# Fitting a minibinder to SunS

A tryptophan, flanked by phenylalanines and a leucine, stands out on a helical face of SunS, the SPBc2 prophage-derived glycosyltransferase. That face is the target of a 63-residue minibinder with two helices.

Target sequence: MDKLPISCFIIAKNEADRIARTIRSVRPWVDEIVVVDSESTDDTVRVAASEGCRVITQRWLGFGGQKRFAEDQCRNDWVLNLDADEVVTPALRREIVSLFAHVAPRFVAYGMPIELVYPNTSRPRRWARDHWYVRLYDRRIVRFRDSIVHDLVVTDGHPVGILRAPAYHYSFRSYEDLKRKLAERMQLSAKHATSTSPKLLARMAIEFPVNFFKYYIGRRHFMGGRNGLRYSWVQADYRLLKIFHMWRNRSSKSPAEADSNADGQGSVEGQADTNGAAVSPAAEMPLYG

Starting binder: GPLEDLLRQFSNFIRAGFDFIPEAQAALSRGDEEGADRAFDKLERAHDRLNQAYDDFDEWLAQ

Co-folded model of the target and the binder:
């Protein structure tokens, strides 16, 4: 058998239009593919099964919890995690194959770049500098944290190997889709200010420009033409509108206090991506589907 | 043109943000919530003008 002793696991909800490409990027070289379906209402389950995956339907356990559940269903010790809209490139495949070719991998976990692909394009912008996540690991030693909000692998001080080649993230279907997903996440994560403070006032002034230049310059979206500008604008606008929402609701007490305590991460909801934690995708990545 | 309008509105929004801080702080320190909200209304209008200029520029780019 020329397949590697790796189980790929994918969590999915309403990804019928995207999941086949993801599956096909790993099917020729991984031992098994486990798809944990979060009660999809489209053809996700049928498509995944038709592509040769083992499909398990599981009620939503939160982002980390769902991935931890999927991890537990794998038959191999070494696992590769992909979101349903992430595609392993040929170069990344070659890198992973080489880790297993002659000697067991040197590290217990490996991170890889995940590079955003804009709607209606096939490849990332030149010089993309997006997120880097631990996605290939020995589940006997490191695991996903069981978290409702965060979906990150806890490496517990173990050295992490570096994969240089990317996976491509076809993260949203349109800018309307992106705006809708961001608005939903705003509703879930940042409801109210705890009080008016000098910090809140400062954020109202600077949140937009700081975040715009974070994406446009820092993440190099200036290389993405019109798409890069739109993406950076939409992200910065979302961040500012969240702060304006906190301002508008600064005097609300009962539900605001409860939500405020739950929203301590502000930018980290189920996506953990809004805080930009070092290994967490939450700040920029939309929810699955 | 649309680019010049966008850059002008971006500059205006930055200025509105920095004008907002002392105005809102002063109103809040005297318990004047309506005054703080008037300061916010100015910032929000500057934000609306910025987004309009962006939409106009983005539309121009699509042509």
């Amino acid at each position: 058998m020329d397949k590697l002793p790796i189980s790929c696991f994918i969590i999915a909800k309403n990804e019928a239009d995207r999941i086949a490409r993801t599956i096909r990027s790993v099917r020729p070289w991984v031992d098994e593919i486990v798809v944990v379906d979060s009660e999809s209402t489209d053809d996700t389950v049928r498509v995944a099964a038709s592509e040769g995956c083992r499909v398990i339907t599981q009620r939503w356990l939160g982002f980390g919890g769902q991935k931890r559940f999927a991890e537990d269903q794998c038959r191999n010790d070494w696992v590769l995690n992909l979101d349903a809209d992430e595609v392993v490139t040929p170069a990344l495949r070659r890198e992973i194959v080489s880790l297993f070719a002659h000697v067991a991998p040197r590290f217990v976990a490996y991170g890889m770049p995940i590079e955003l692909v804009y709607p209606n394009t096939s490849r990332p912008r030149r010089w993309a500098r997006d997120h880097w996540y631990v996605r290939l690991y020995d589940r006997r030693i490191v695991r996903f944290r069981d978290s409702i909000v965060h979906d990150l692998v806890v490496t517990d001080g173990h050295p992490v190997g570096i994969l240089r080649a990317p996976a491509y993230h076809y993260s949203f279907r349109s800018y309307e889709d992106l705006k809708r997903k961001l608005a939903e996440r705003m509703q879930l994560s940042a409801k109210h200010a705890t009080s008016t403070s000098p910090k809140l006032l400062a954020r109202m002034a600077i949140e937009f420009p700081v975040n715009f230049f974070k994406y446009y310059i820092g993440r190099r979206h200036f290389m993405g033409g019109r798409n890069g500008l739109r993406y950076s604008w939409v992200q910065a606008d979302y961040r500012l509108l969240k702060i304006f929402h906190m301002w508008r609701n600064r005097s609300s007490k009962s539900p605001a206090e409860a939500d405020s305590n739950a929203d301590g991460q502000g930018s980290v909801e189920g996506q953990a991506d809004t805080n930009g934690a070092a290994v967490s995708p939450a700040a920029e990545m939309p929810l699955y589907g | 043109g649309p680019l010049e309008d966008l850059l002008r509105q971006f500059s205006n929004f930055i200025r509105a943000g920095f004008d907002f801080i002392p105005e809102a702080q002063a109103a809040l320190s005297r318990g004047d919530e309506e005054g703080a909200d008037r300061a916010f209304d100015k910032l929000e209008r500057a934000h609306d003008r910025l987004n309009q200029a962006y939409d106009d520029f983005d539309e121009w780019l699509a042509q």

All structures and effects of edits are inferred from computer predictions rather than measured. Each design is compared with the template, the best sequence so far, and its edits are dropped unless it becomes the new template. Residues numbered up to 63 are the binder's here, and higher numbers are the target's.

## Design 1: valine in place of Ile21, leucine in place of Gln25

In the first helix, Ile21 rests on Ala205 and Gln25 on Leu201. What do a shorter branch and a nonpolar neighbor do?

Prediction: Computed binding goes up, and this design becomes the template. Both new side chains contact Leu201. Better cover of that leucine may help, though the edits cannot be credited separately.

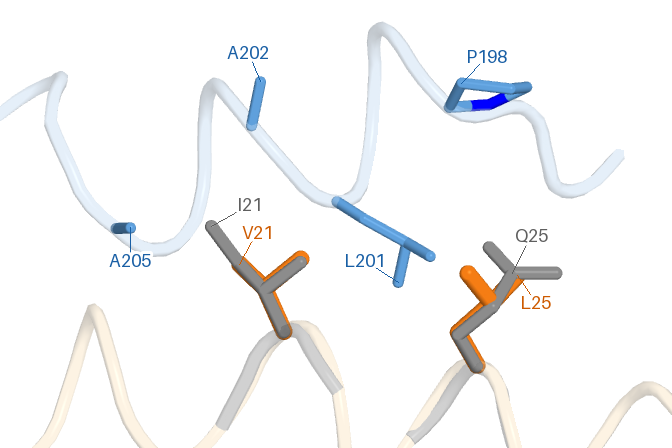
Valine in place of Ile21 and leucine in place of Gln25 near Leu201 and Ala205, with old side chains gray, new ones orange and target residues blue. In every panel, a dashed line is a polar contact in that particular model; a bond that most other predictions lack is treated as absent in the text.

## Design 2: arginine in place of Phe13, lysine in place of Glu44, tyrosine in place of Phe57

Phe13 lies against Phe208 and Leu240. In the second helix, Glu44 forms a salt bridge with Arg248, and Phe57 touches Leu229. How does a more positive binder fare?

Prediction: Predicted affinity increases, making this the template. Arg13 hydrogen-bonds to the backbone of Met204 and Ala205. Lys44 meets Phe244, despite the like charge of Arg248 nearby, and Tyr57 stays on Leu229. The backbone bonds are a plausible, unisolated source of the gain.

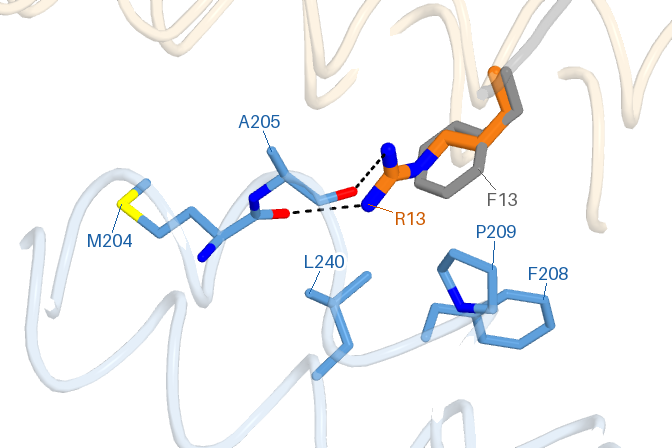
Arginine in place of Phe13, with Met204, Ala205 and Phe208.

## Design 3: glutamate in place of Leu25, alanine in place of Arg30, phenylalanine in place of Tyr54

Leu25 touches Leu201, Arg30 has no lasting target contact, and Tyr54 lies across Leu229, Arg230 and Trp233. Do these side chains matter?

Prediction: Predicted binding is essentially unchanged, so the template stays. Glu25 and Phe54 keep the same partners, suggesting that neither the leucine nor the tyrosine hydroxyl is essential.

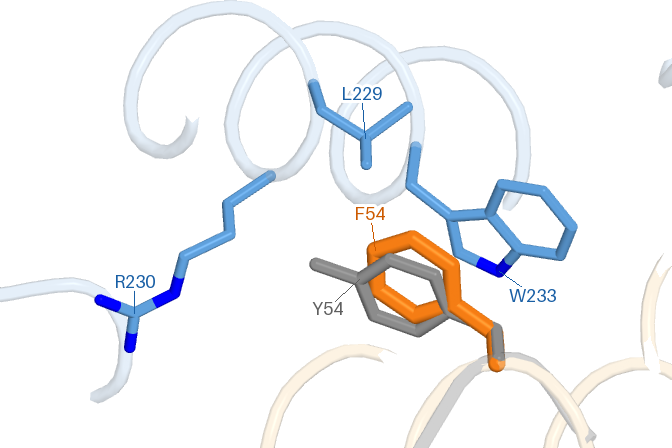
Phenylalanine in place of Tyr54, with Leu229, Arg230 and Trp233.

## Design 4: valine in place of Phe40, glutamine in place of Leu43, alanine in place of Leu61

Phe40 sits among Met204, Phe244, Trp247 and Arg248. Leu43 shares Met204 and Phe244, while Leu61 touches Arg226. What follows from less hydrophobic bulk?

Prediction: Computed binding goes down sharply. Val40 misses Arg248, Gln43 only grazes Met204, and Ala61 loses contact. The patch around Phe244 is probably left underfilled.

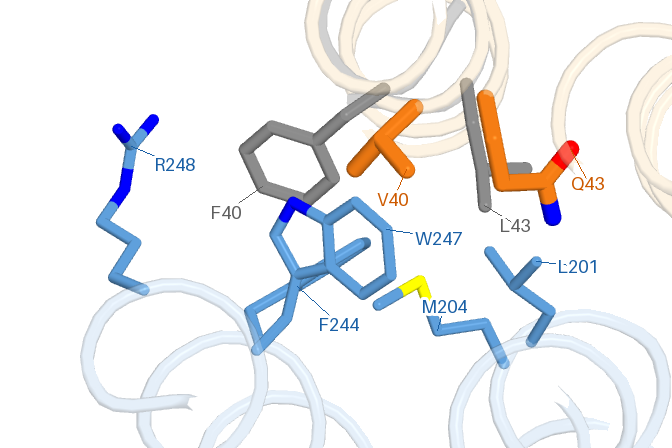
Valine in place of Phe40 and glutamine in place of Leu43, with Met204, Phe244 and Trp247.

## Design 5: leucine in place of Phe40, arginine in place of Lys44, asparagine in place of Asp58

Phe40 and Lys44 both touch Phe244, and Asp58 pairs with Arg226. Can chemically related residues stand in?

Prediction: The edits are predicted to weaken binding greatly. Arg44 keeps Phe244, but Leu40 loses it and Arg248, and neutral Asn58 scarcely reaches Arg226. The missing ring and the missing salt bridge could both contribute.

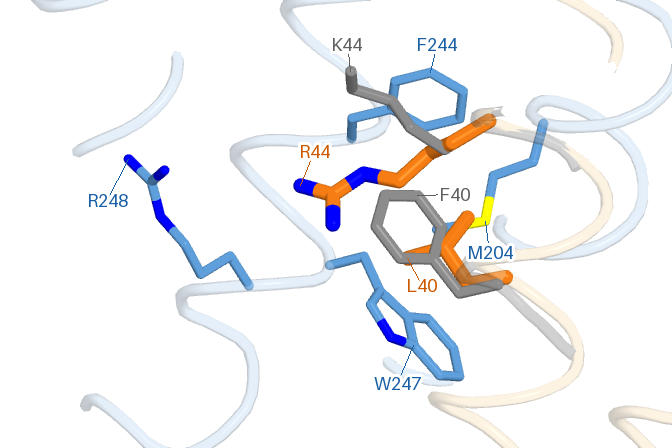
Leucine in place of Phe40 and arginine in place of Lys44, with Phe244, Trp247 and Arg248.

## Design 6: leucine in place of Phe20, tyrosine in place of Glu33, isoleucine in place of Asp37

Phe20 contacts Leu201, Met204 and Trp247, while Glu33 and Asp37 form salt bridges with Arg250. How do uncharged replacements fare?

Prediction: Predicted affinity decreases steeply, and the binder cannot be placed reliably. Losing Arg250's acidic partners or the ring at position 20 might be responsible.

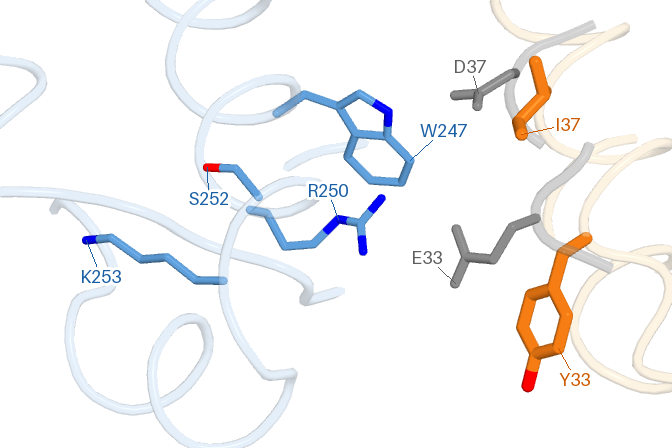
Isoleucine in place of Asp37 and tyrosine in place of Glu33, with Trp247 and Arg250.

## Design 7: phenylalanine in place of Leu6, tryptophan in place of Tyr57

Leu6 touches Trp233, and Tyr57 touches Leu229. What does extra bulk do here?

Prediction: Predicted binding is reduced. Both rings keep those partners, but Phe10 loses Phe212 and Leu61 loses Arg226. The larger residues may nudge their neighbors aside.

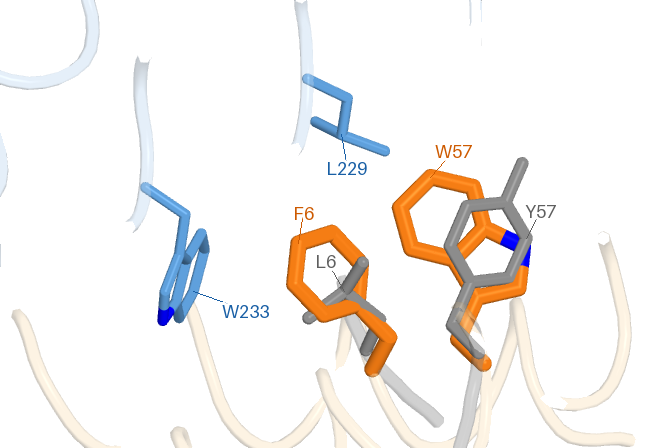
Phenylalanine in place of Leu6 and tryptophan in place of Tyr57, with Leu229 and Trp233.

## Design 8: serine in place of Phe20, tryptophan in place of Tyr54

Phe20 spans Leu201, Met204 and Trp247, and Tyr54 covers Leu229, Arg230 and Trp233. What if one shrinks while the other grows?

Prediction: The pair is predicted to be strongly deleterious. Trp54 keeps the tyrosine's partners, whereas Ser20 makes no stable contact, and Leu28 leaves Leu201 and Trp247. The gap at position 20 is the likelier cause.

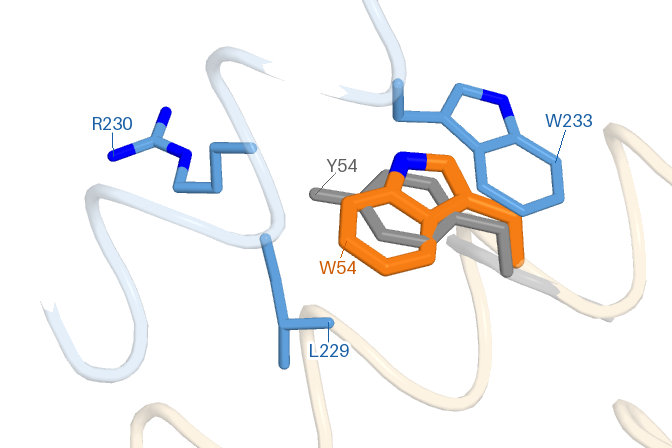
Tryptophan in place of Tyr54, with Leu229, Arg230 and Trp233.

## Design 9: alanine in place of Gly17, glutamate in place of Asp37, lysine in place of Asn51

Gly17 skims Ala205, Asp37 pairs with Arg250, and Asn51 hydrogen-bonds to Trp233 and Asp237. How do longer side chains fit?

Prediction: Computed binding goes far down. Ala17 contacts Ala205, Glu37 adds a hydrogen bond to Trp247, and Lys51 pairs with Asp237. However, Asn51's bond to Trp233 and Arg13's backbone bonds vanish. Crowding at 17 or 51 may outweigh the new contacts.

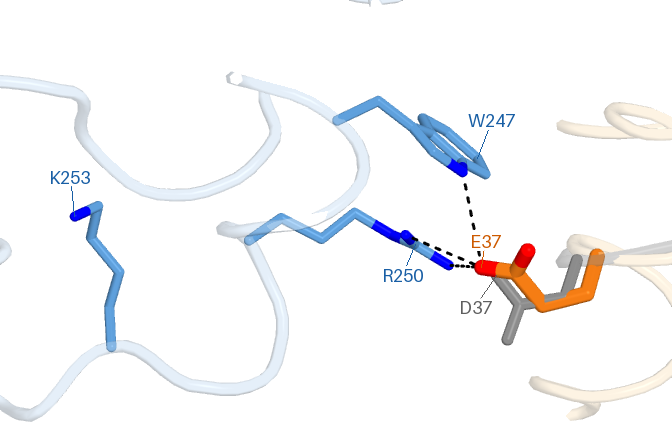
Glutamate in place of Asp37, with Trp247 and Arg250.

## Design 10: proline in place of Phe10, tryptophan in place of Tyr54

Phe10 nestles among Phe208, Pro209, Phe212, Phe213 and Trp233, the last shared with Tyr54. What happens when both rings change?

Prediction: Predicted binding is greatly reduced, with no dependable pose. Proline removes the aromatic ring and probably disrupts the first helix, although Trp54 may contribute.

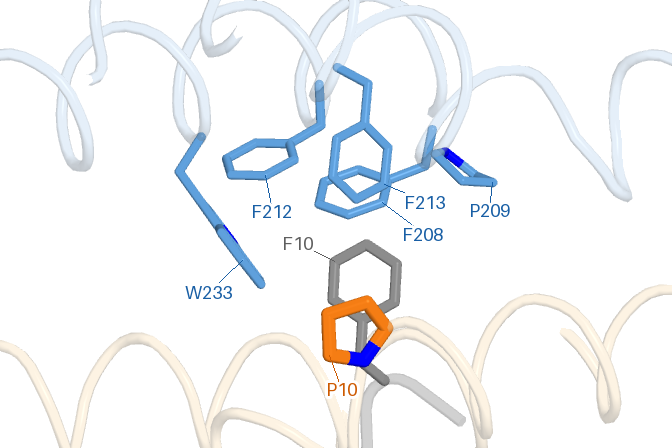
Proline in place of Phe10, overlaid on the template's pose, with Phe208, Phe212, Phe213 and Trp233.

## Design 11: glutamate in place of Asp37, phenylalanine in place of both Tyr54 and Tyr57

Asp37 pairs with Arg250, and both tyrosines touch Leu229. What do a longer acid and plain rings change?

Prediction: The set is predicted to be about neutral, and the template stays. The rings keep their partners, so the hydroxyls seem dispensable. Glu37 retains Arg250 and bonds to Trp247, making it an unlikely culprit in design 9.

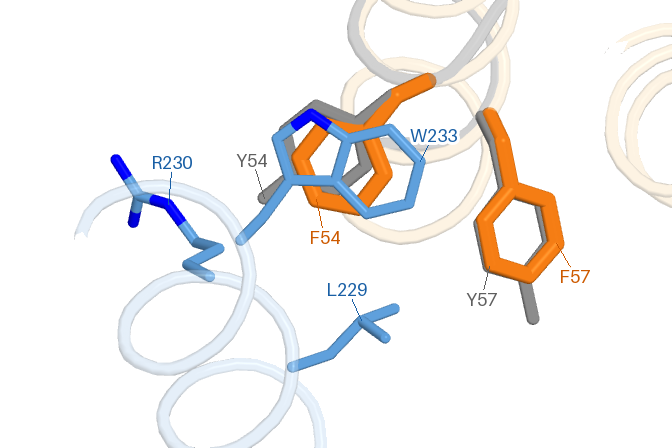
Phenylalanine in place of Tyr54 and Tyr57, with Leu229, Arg230 and Trp233.

## Design 12: leucine in place of Phe10, lysine in place of Ala36

Phe10 occupies the aromatic cluster around Phe208, and Ala36 touches Trp247. Do flexible side chains suit these spots?

Prediction: Predicted affinity decreases. Leu10 has no consistent target contact, and Lys36 keeps Trp247 but brings positive charge near Arg250. Lost packing and repulsion are both plausible reasons.

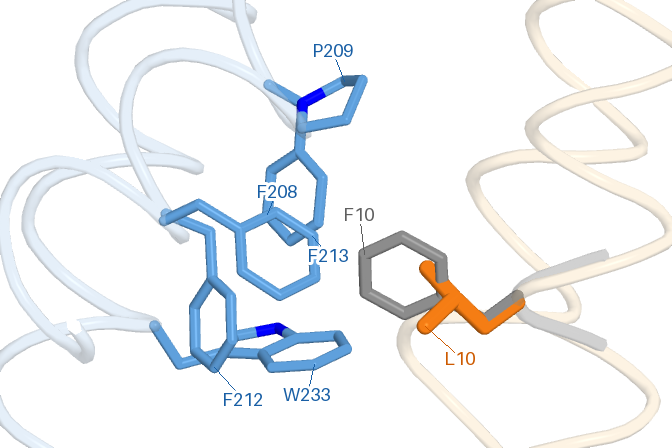
Leucine in place of Phe10, with Phe208, Phe212, Phe213 and Trp233.

## Design 13: methionine in place of Phe40, isoleucine in place of Leu43

Phe40 and Leu43 both meet Met204 and Phe244. Does shape matter if they remain hydrophobic?

Prediction: These edits are predicted to weaken binding. Met40 gains Leu201 but loses Phe244 and Arg248, Ile43 only brushes Phe244, and Phe20 loses Leu201 and Met204. Hydrophobicity alone seems insufficient.

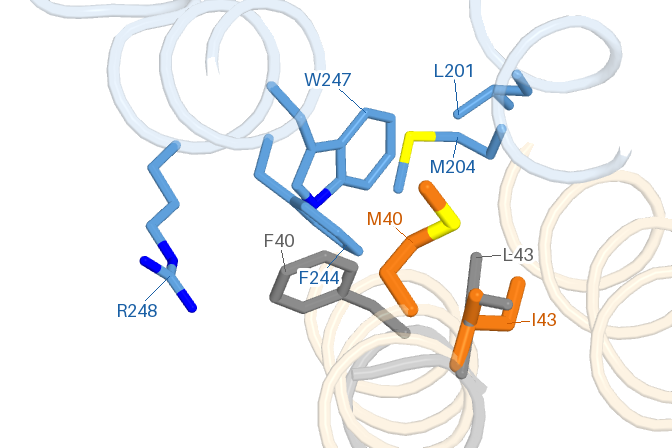
Methionine in place of Phe40 and isoleucine in place of Leu43, with Met204, Phe244 and Trp247.

## Design 14: phenylalanine in place of both Gly17 and Asp58

Gly17 lies just off Ala205, and Asp58 forms a salt bridge and a backbone hydrogen bond with Arg226. What do added rings bring?

Prediction: Computed binding goes down. Phe17 contacts Met204 and Ala205, and Phe58 lies on Arg226 and Arg230 without the salt bridge. Leu6 loses Trp233 and Phe10 loses Phe208 and Pro209, suggesting that the first helix is displaced.

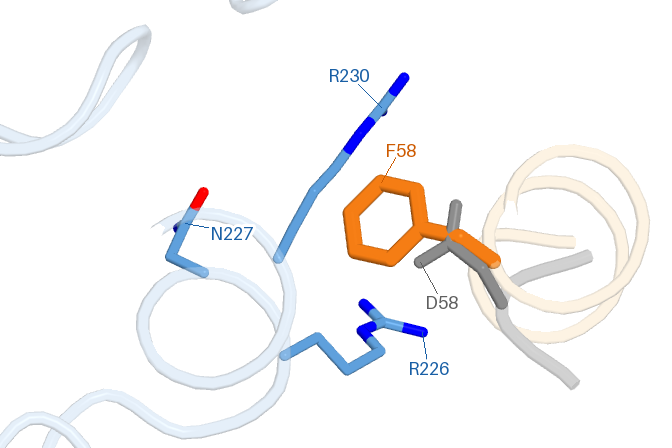
Phenylalanine in place of Asp58, with Arg226 and Arg230.

## Design 15: phenylalanine in place of Leu25, isoleucine in place of Leu50, aspartate in place of Asn51

Leu25 touches Leu201, Leu50 contacts Phe208 and Trp233, and Asn51 bonds to Trp233 and Asp237. How are new shapes and a new charge received?

Prediction: Predicted affinity decreases markedly, leaving the pose uncertain. Repulsion between Asp51 and Asp237 is a reasonable guess, but the other edits may share the blame.

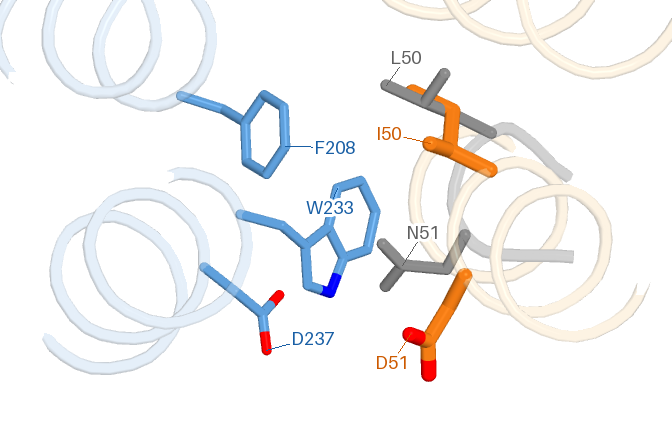
Aspartate in place of Asn51 and isoleucine in place of Leu50, with Phe208, Trp233 and Asp237.

## Design 16: tryptophan in place of Ala36, asparagine in place of His47

Ala36 touches Trp247, while His47 contacts Phe208 and Leu240 and hydrogen-bonds to Asp237. What comes of moving ring bulk along the helix?

Prediction: The combination is predicted to be severely deleterious, and no trustworthy pose emerges. Trp36 may collide with Trp247, and Asn47 may be too small to replace the histidine.

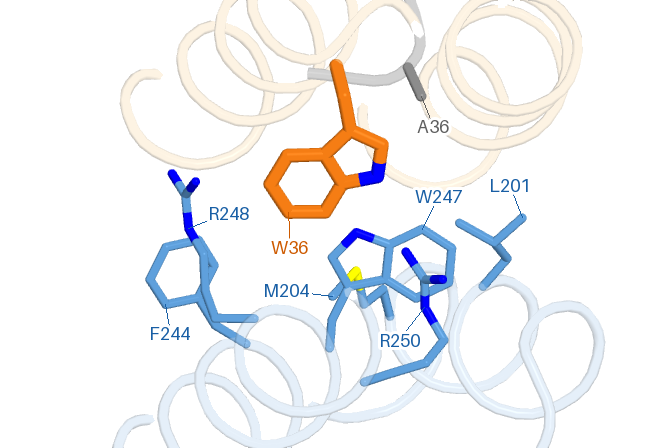
Tryptophan in place of Ala36, with Phe244, Trp247 and Arg250.

## What this target wants

Design 2 is the best overall, carrying Arg13, Val21, Leu25, Lys44 and Tyr57. Its predicted binding is greatly improved over the start, and its interface is modelled with confidence.

Final binder: GPLEDLLRQFSNRIRAGFDFVPEALAALSRGDEEGADRAFDKLKRAHDRLNQAYDDYDEWLAQ

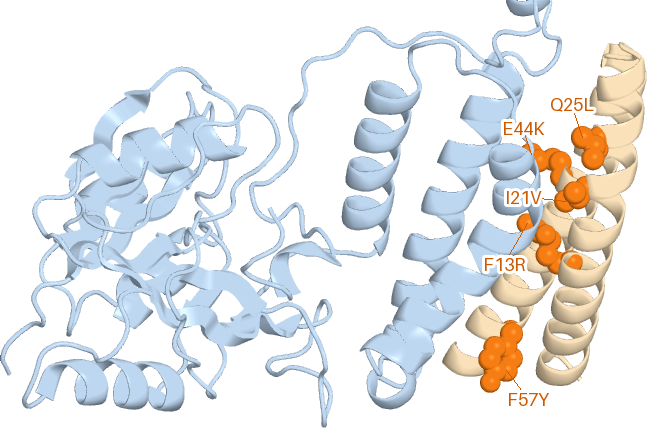
The final complex, with the target pale blue, the binder pale orange and side chains that differ from the start as orange spheres.

Because edits came in groups, advice on single positions is inferred. The predictions favor phenylalanine at 10 for the cluster around Phe208, and at 20 and 40 for the patch around Met204 and Trp247, supported by Leu43. Leu50 and a phenylalanine or tyrosine at 54 cover Trp233, and either ring suits 57.

Among polar contacts, they favor Arg13 reaching the target backbone, His47 and Asn51 bonding to Asp237, acids at 33 and 37 facing Arg250, and Asp58 facing Arg226.

They disfavor replacing the rings at 10, 20 and 40 with nonaromatic residues, enlarging Gly17 or Ala36, adding bulk at 6 and 57 together, and putting a charge at 51.